Tuning an antibody Fv against a DMP19 domain protein

The target is the DNA mimic protein DMP19 C-terminal domain-containing protein from Gammaproteobacteria.

Target sequence: MAQEYPASYDAVSEKYEAVGFSNLSEKEQAIYTIWWLEAEVNNGGFHQYFWNSSGDHAAFALKSLNNIGATKTASLLQQAIDVAFNGKLPESRLERQNHLKIDEVSKMDKLGDLDSEFYEYSENFYEMLDAYVAK

Starting Fv, numbered sequentially along its heavy (H:) and light (L:) chains: VH: QVQLQESGPGLVKPSQTLSLTCSFSGFSLSTSPVTVGWIRQPSGKGLEWLAHIIYNNSKRYNPSLKSRLTISKDTSKNQVSLKITSVTAADTAVYFCARYDDENRRFDSWGQGTLVTVSS VL: DIQMTQSTSSLSASVGDRVTITCRASQSIHKLLNWYQQKPGKAVKLLIYWASNLQSGVPSRFSGSGSGTDYTLTISSLQQEDFATYFCQQSLRYPYTFGQGTKLEIK

Predicted complex (target, then binder):
Amino acid sequence: MAQEYPASYDAVSEKYEAVGFSNLSEKEQAIYTIWWLEAEVNNGGFHQYFWNSSGDHAAFALKSLNNIGATKTASLLQQAIDVAFNGKLPESRLERQNHLKIDEVSKMDKLGDLDSEFYEYSENFYEMLDAYVAK
Amino acid sequence: QVQLQESGPGLVKPSQTLSLTCSFSGFSLSTSPVTVGWIRQPSGKGLEWLAHIIYNNSKRYNPSLKSRLTISKDTSKNQVSLKITSVTAADTAVYFCARYDDENRRFDSWGQGTLVTVSS
Amino acid sequence: DIQMTQSTSSLSASVGDRVTITCRASQSIHKLLNWYQQKPGKAVKLLIYWASNLQSGVPSRFSGSGSGTDYTLTISSLQQEDFATYFCQQSLRYPYTFGQGTKLEIK
């Protein structure tokens, strides 16, 4: 099922470019990180998400998904971190890329299975995000 | 040098399965965030994305055709295959394979295309 | 699905003209839009990605702009080799979708 994108992402993205991530409000950070999680996983799976700079905020995205009540999606992200990084999200993009370069058949199959579960869109997490932000 | 080449049957009868192969060189599906996808173009019409596959065997299909599509890869041969079941005249098109650069979200290298005609 | 609309199916122009081709998305695509050139008998060629980034090897007379739902491809001084069909494509979310194409014909 297709999900509606948050209307405020464009404003958040422009603010991010001007002031950086740490100067966004908590709600703006949630909008930014959940949007990029969905956009990257939709496009090329959790592998792409962790490979690209969007993965710098994976811990925050996980926290935000739980805060908005998107616990099924949060579980998928946690499982992807467990599969890709043995449960410890690396501190840098280079380290994430180095872990992802290791070609282990069972890791790649498990990550692909998580992509398939994400593509079911079983939670409407954008609707949950909009409700959270409106508070 | 990235190159992709499609091969297919040319002519397929209605209700049969269309099988296409993309052979590529200059990159690998095994180690980096790239994708091979299939796009088709009926004569005089626009482009329609069909499916893609990434190195971890993750797959996406156009929902309008999903039940009829199967994408697969053979990494030892640098090949990606697409099958379309139960074809009709509506499946007559030029079929392209293309590399999708996941990092920059673009189809940056395309094959020349192969014409498939569905006819009695 | 995000629908991409190129309202003009065909344009005629002369060598040296400035040409603008437009593309509209059914919802905001946040500059995640690509432009492609298709000539008969040739592989499709990427021109512009992320709305405004020029692909390597593409002449500088090609440029892209836009945001939200409205995007344009501009050819600043049309050359004989630029007659082709031009497609926009959104790269925001599955399924990836293309505009119907705009055929550019040289007068």

Every structure and outcome here reflects how a prediction model sees the interface, and none is a laboratory measurement.

Q: In CDR-H2, H:His52 only grazes target Asn43. What happens on changing H:histidine 52 to arginine?

A: The variant is expected to be a stronger binder and becomes the parent sequence. Arginine hydrogen-bonds to the backbone of target Asn43 and to Tyr119. Its longer side chain probably spans a gap that histidine leaves open.

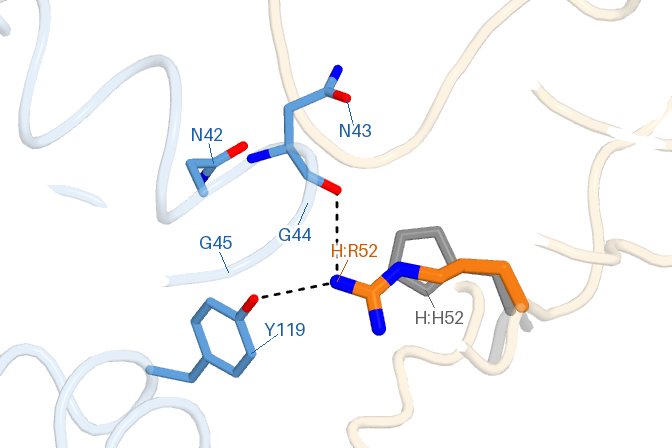
H:histidine 52 (gray) to arginine (orange), with target Asn42, Asn43, Gly44, Gly45 and Tyr119 in blue. Each close-up shows one of several predicted models, with close polar atoms joined by dashes; only those that persist from model to model count as bonds in the text.

Q: H:Asp102 in CDR-H3 rests against target Gln48. How does the substitution of H:aspartate 102 to phenylalanine fare?

A: A much stronger binder is expected, and the substitution joins H:Arg52 in the parent sequence. The ring lies against target His47, Gln48 and Trp51, while the residue's backbone hydrogen-bonds to target Asn52. The gain could come from these contacts, from removing a negative charge, or from both.

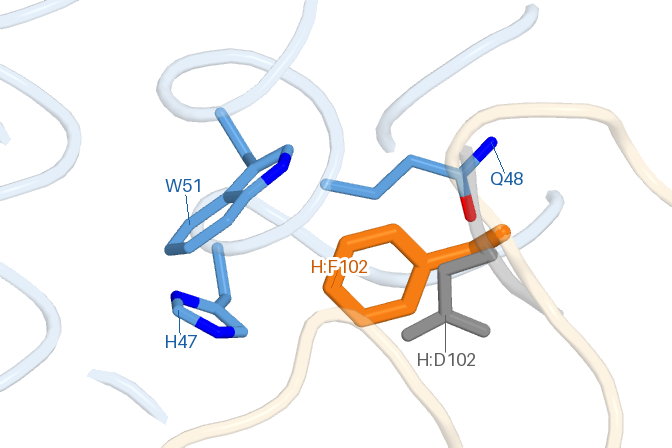
H:aspartate 102 to phenylalanine, beside target His47, Gln48 and Trp51.

Q: H:Ser30 in CDR-H1 brushes target Leu100 and Lys101. What follows from changing H:serine 30 to threonine?

A: Predicted binding is about the same, so the parent sequence keeps serine. Threonine makes no lasting contact with the target, which suggests that this position is too peripheral for an extra methyl group to matter.

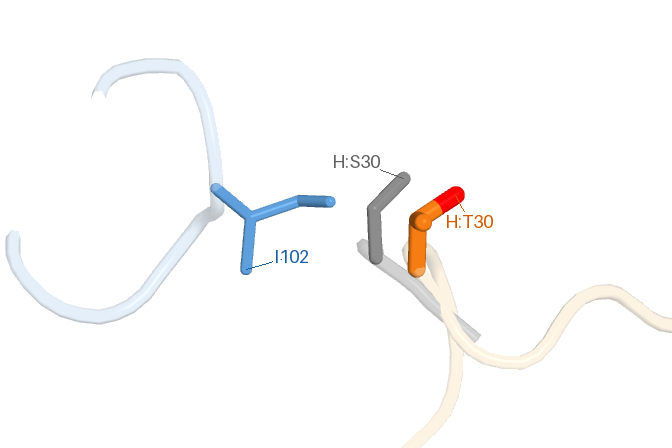
H:serine 30 to threonine, shown with target Ile102.

Q: Also in CDR-H1, H:Pro33 sits against target Trp51. What about H:proline 33 to phenylalanine?

A: This variant is expected to be a weaker binder, and proline stays. Phenylalanine still touches target Trp51, so the contacts do not explain the loss. Proline's compact ring may fit better or help hold the loop's shape.

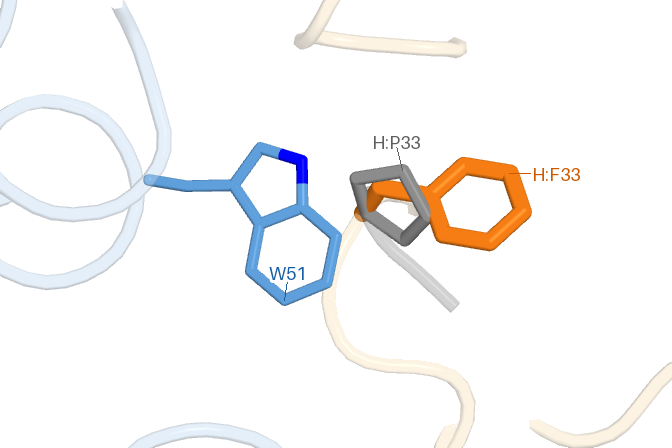
H:proline 33 to phenylalanine, next to target Trp51.

Q: L:Tyr94 in CDR-L3 hydrogen-bonds through its backbone to target Asn42. What is the effect of changing L:tyrosine 94 to serine?

A: The expected strength is essentially unchanged, and the parent sequence stands. Serine makes the same backbone bond, so the aromatic ring appears to contribute little here.

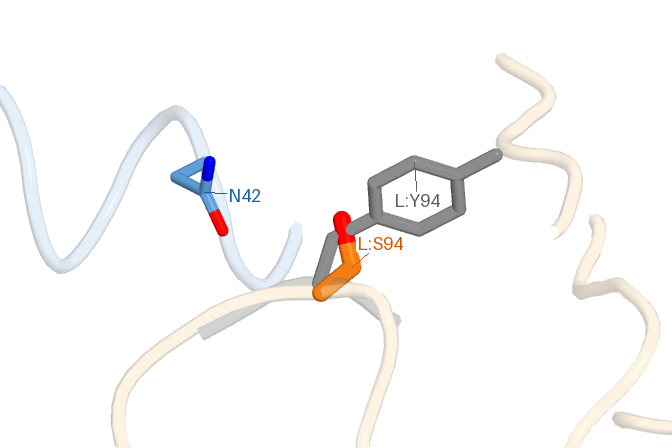
L:tyrosine 94 to serine, near target Asn42.

Q: In CDR-L1, L:His30 lies against target Tyr9 and Trp35 and hydrogen-bonds to Asp10. How does L:histidine 30 to valine compare?

A: It is expected to be a comparable binder and is not carried forward. Valine keeps the contacts with both aromatic residues but loses the hydrogen bond. Covering those rings may matter more than bonding to the aspartate.

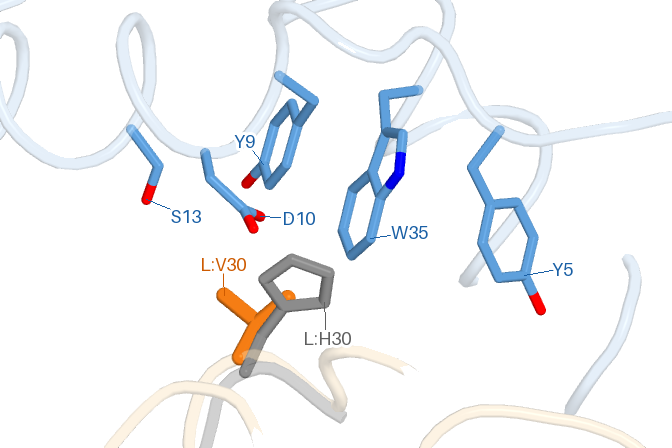
L:histidine 30 to valine, with target Tyr5, Tyr9, Asp10, Ser13 and Trp35.

Q: H:Phe102 touches target His47, Gln48 and Trp51, and its backbone bonds to target Asn52. What happens with H:phenylalanine 102 to leucine?

A: Predicted binding holds roughly steady, and phenylalanine remains. Leucine keeps the Gln48 contact and the backbone bond but gives up His47 and Trp51. A bond from the L:Ser91 backbone to target Asn43 also disappears. The ring's broader contact therefore seems unnecessary for the earlier gain.

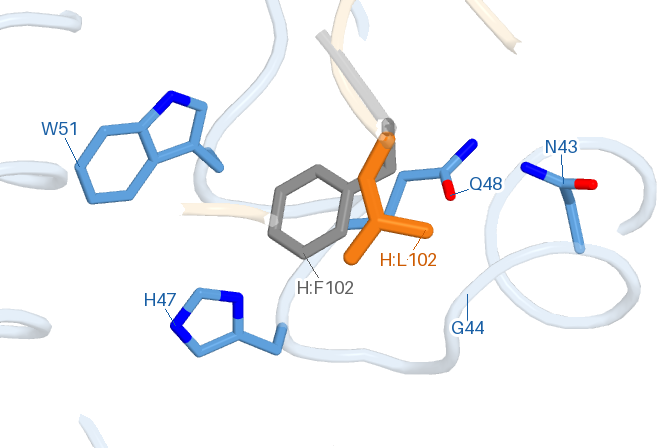
H:phenylalanine 102 to leucine, with target Asn43, Gly44, His47, Gln48 and Trp51.

Q: H:Arg52 bonds to the target's Asn43 backbone and Tyr119. With H:Phe102 now present, what comes of returning H:arginine 52 to histidine?

A: A weaker binder is expected, so the parent sequence retains arginine. Histidine has no stable contact with the target, and a contact gained between L:Trp50 and target Trp36 does not appear to compensate. Reach again seems important, perhaps along with positive charge.

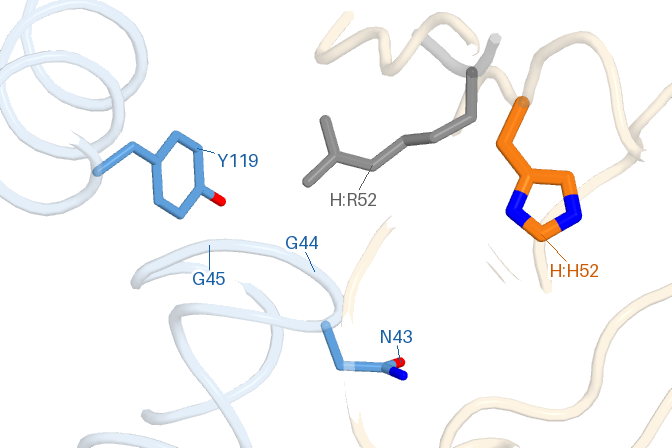
H:arginine 52 to histidine, near target Asn43, Gly44, Gly45 and Tyr119.

Q: The ring of H:Phe102 offers a nonpolar face to target His47, Gln48 and Trp51. How does a polar substitution, H:phenylalanine 102 to asparagine, turn out?

A: The variant is expected to bind about as well, leaving the parent sequence unchanged. Asparagine touches and hydrogen-bonds to target Gln48, and keeps the backbone bond to target Asn52. Phenylalanine, leucine and asparagine all share that bond, and all are neutral. Since asparagine closely resembles aspartate in shape, aspartate's charge is the likely liability.

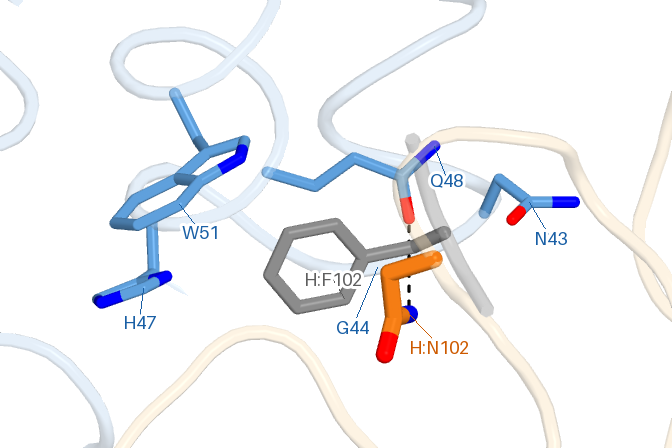
H:phenylalanine 102 to asparagine, with target Asn43, Gly44, His47, Gln48 and Trp51.

Q: L:Leu92 in CDR-L3 leans on target Trp35. What does L:leucine 92 to threonine do?

A: Little changes in predicted strength, and leucine is kept. Threonine touches target Tyr5 instead, so one aromatic neighbor may stand in for the other.

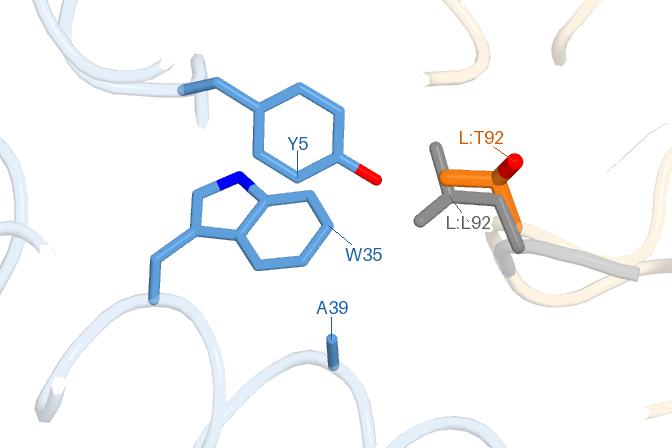
L:leucine 92 to threonine, beside target Tyr5, Trp35 and Ala39.

Q: In CDR-H3, H:Glu103 forms a salt bridge with target Arg93, and both touches and hydrogen-bonds to Trp51. What results from H:glutamate 103 to tryptophan?

A: This is expected to be a much weaker binder, and glutamate stays. Tryptophan still meets target Trp51 but makes neither polar interaction. H:Phe102 also loses its Trp51 contact, and L:Ser91 its bond to target Asn43. The H:Leu102 variant tolerates both of those secondary losses, so the likelier cause is the missing carboxylate, perhaps compounded by tryptophan's bulk.

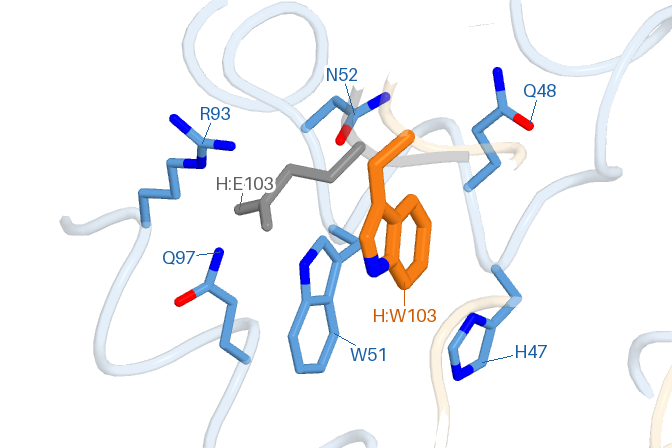
H:glutamate 103 to tryptophan, with target His47, Gln48, Trp51, Asn52, Arg93 and Gln97.

Q: H:Arg52 reaches both the backbone of target Asn43 and Tyr119. How does H:arginine 52 to lysine fare?

A: The variant is expected to be a stronger binder, and lysine enters the parent sequence. It keeps only the Asn43 backbone bond, so bonding to Tyr119 appears dispensable. Elsewhere, H:Tyr55 gains contact with target Ile102 and a hydrogen bond to Asp115, and L:Ser28 bonds to target Asp10. In exchange, H:Ser58 and H:Tyr100 no longer nestle against target Asp115 and Asn43, respectively, and the L:Ser91 bond is lost. The slimmer lysine may let the loops settle more favorably while preserving reach and charge.

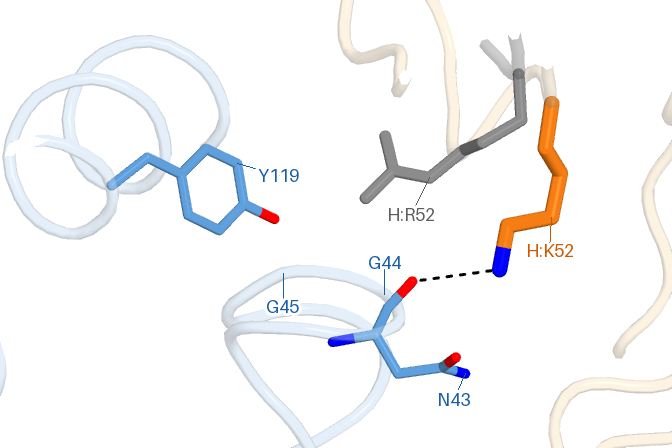
H:arginine 52 to lysine, near target Asn43, Gly44, Gly45 and Tyr119.

Q: H:Tyr100 in CDR-H3 hydrogen-bonds to target Asn43. What happens on changing H:tyrosine 100 to leucine?

A: A much weaker binder is expected, so tyrosine is retained. Leucine has no hydroxyl and scarcely reaches Asn43. CDR-H2 contacts shift too: H:Ile54 leaves target Gly44, H:Tyr55 trades target Ile102 and Asp115 for a bond to His47, and H:Asn56 and H:Ser58 gain contacts with Asp115. Tyrosine probably both anchors Asn43 and helps position the neighboring loop.

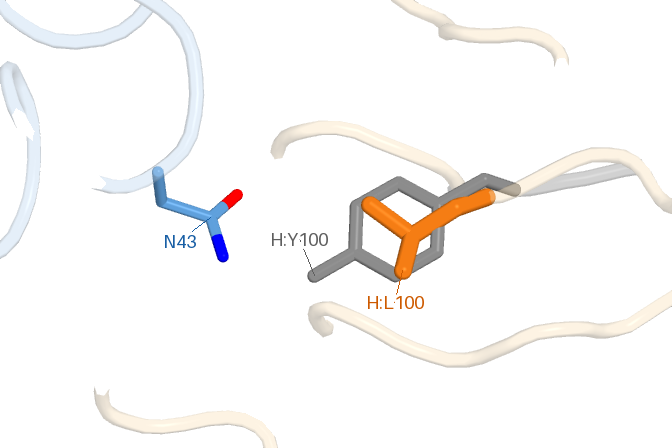
H:tyrosine 100 to leucine, beside target Asn43.

Q: H:Arg105 in CDR-H3 forms a salt bridge with target Glu40, bonds to the Ala39 backbone and lies against Asn43. What about H:arginine 105 to glutamine?

A: It is expected to be a weaker binder and is set aside. Glutamine manages only a hydrogen bond to target Glu40. H:Lys52 and L:Ser91 gain bonds to target Asn43, while H:Tyr55 and L:Ser28 lose theirs to target Asp115 and Asp10. A shorter, neutral side chain is probably a poorer match for this acidic site.

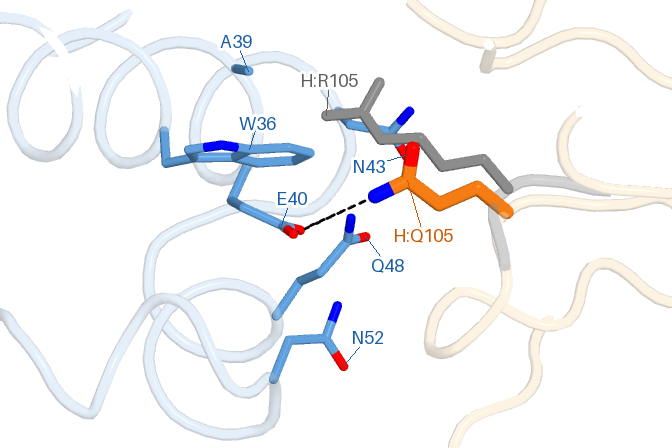
H:arginine 105 to glutamine, with target Trp36, Ala39, Glu40, Asn43, Gln48 and Asn52.

The best design overall carries H:histidine 52 to lysine and H:aspartate 102 to phenylalanine. It is expected to be a much stronger binder than the start, and its interface is predicted with confidence.

Final sequence: VH: QVQLQESGPGLVKPSQTLSLTCSFSGFSLSTSPVTVGWIRQPSGKGLEWLAKIIYNNSKRYNPSLKSRLTISKDTSKNQVSLKITSVTAADTAVYFCARYDFENRRFDSWGQGTLVTVSS VL: DIQMTQSTSSLSASVGDRVTITCRASQSIHKLLNWYQQKPGKAVKLLIYWASNLQSGVPSRFSGSGSGTDYTLTISSLQQEDFATYFCQQSLRYPYTFGQGTKLEIK

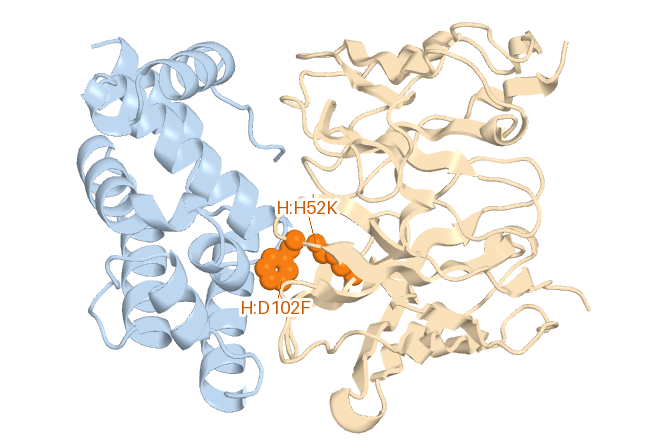
The final complex, with the target in pale blue, the binder in pale orange, and H:Lys52 and H:Phe102 as orange spheres.

The predictions favor a binder anchored by polar heavy-chain contacts around target Asn43: a long, positive side chain at H:52, with lysine ahead of arginine, and a hydrogen-bonding tyrosine at H:100. They also favor matched charges, pairing H:Glu103 with target Arg93 and H:Arg105 with target Glu40. At H:102, a neutral side chain seems sufficient, whether aromatic, aliphatic or polar. Positions H:30, L:30, L:92 and L:94 each tolerate the one substitution tried.

The choices predicted to weaken binding, and so best avoided, are histidine at H:52, aspartate at H:102, phenylalanine in place of H:Pro33, glutamine at H:105, leucine at H:100 and tryptophan at H:103.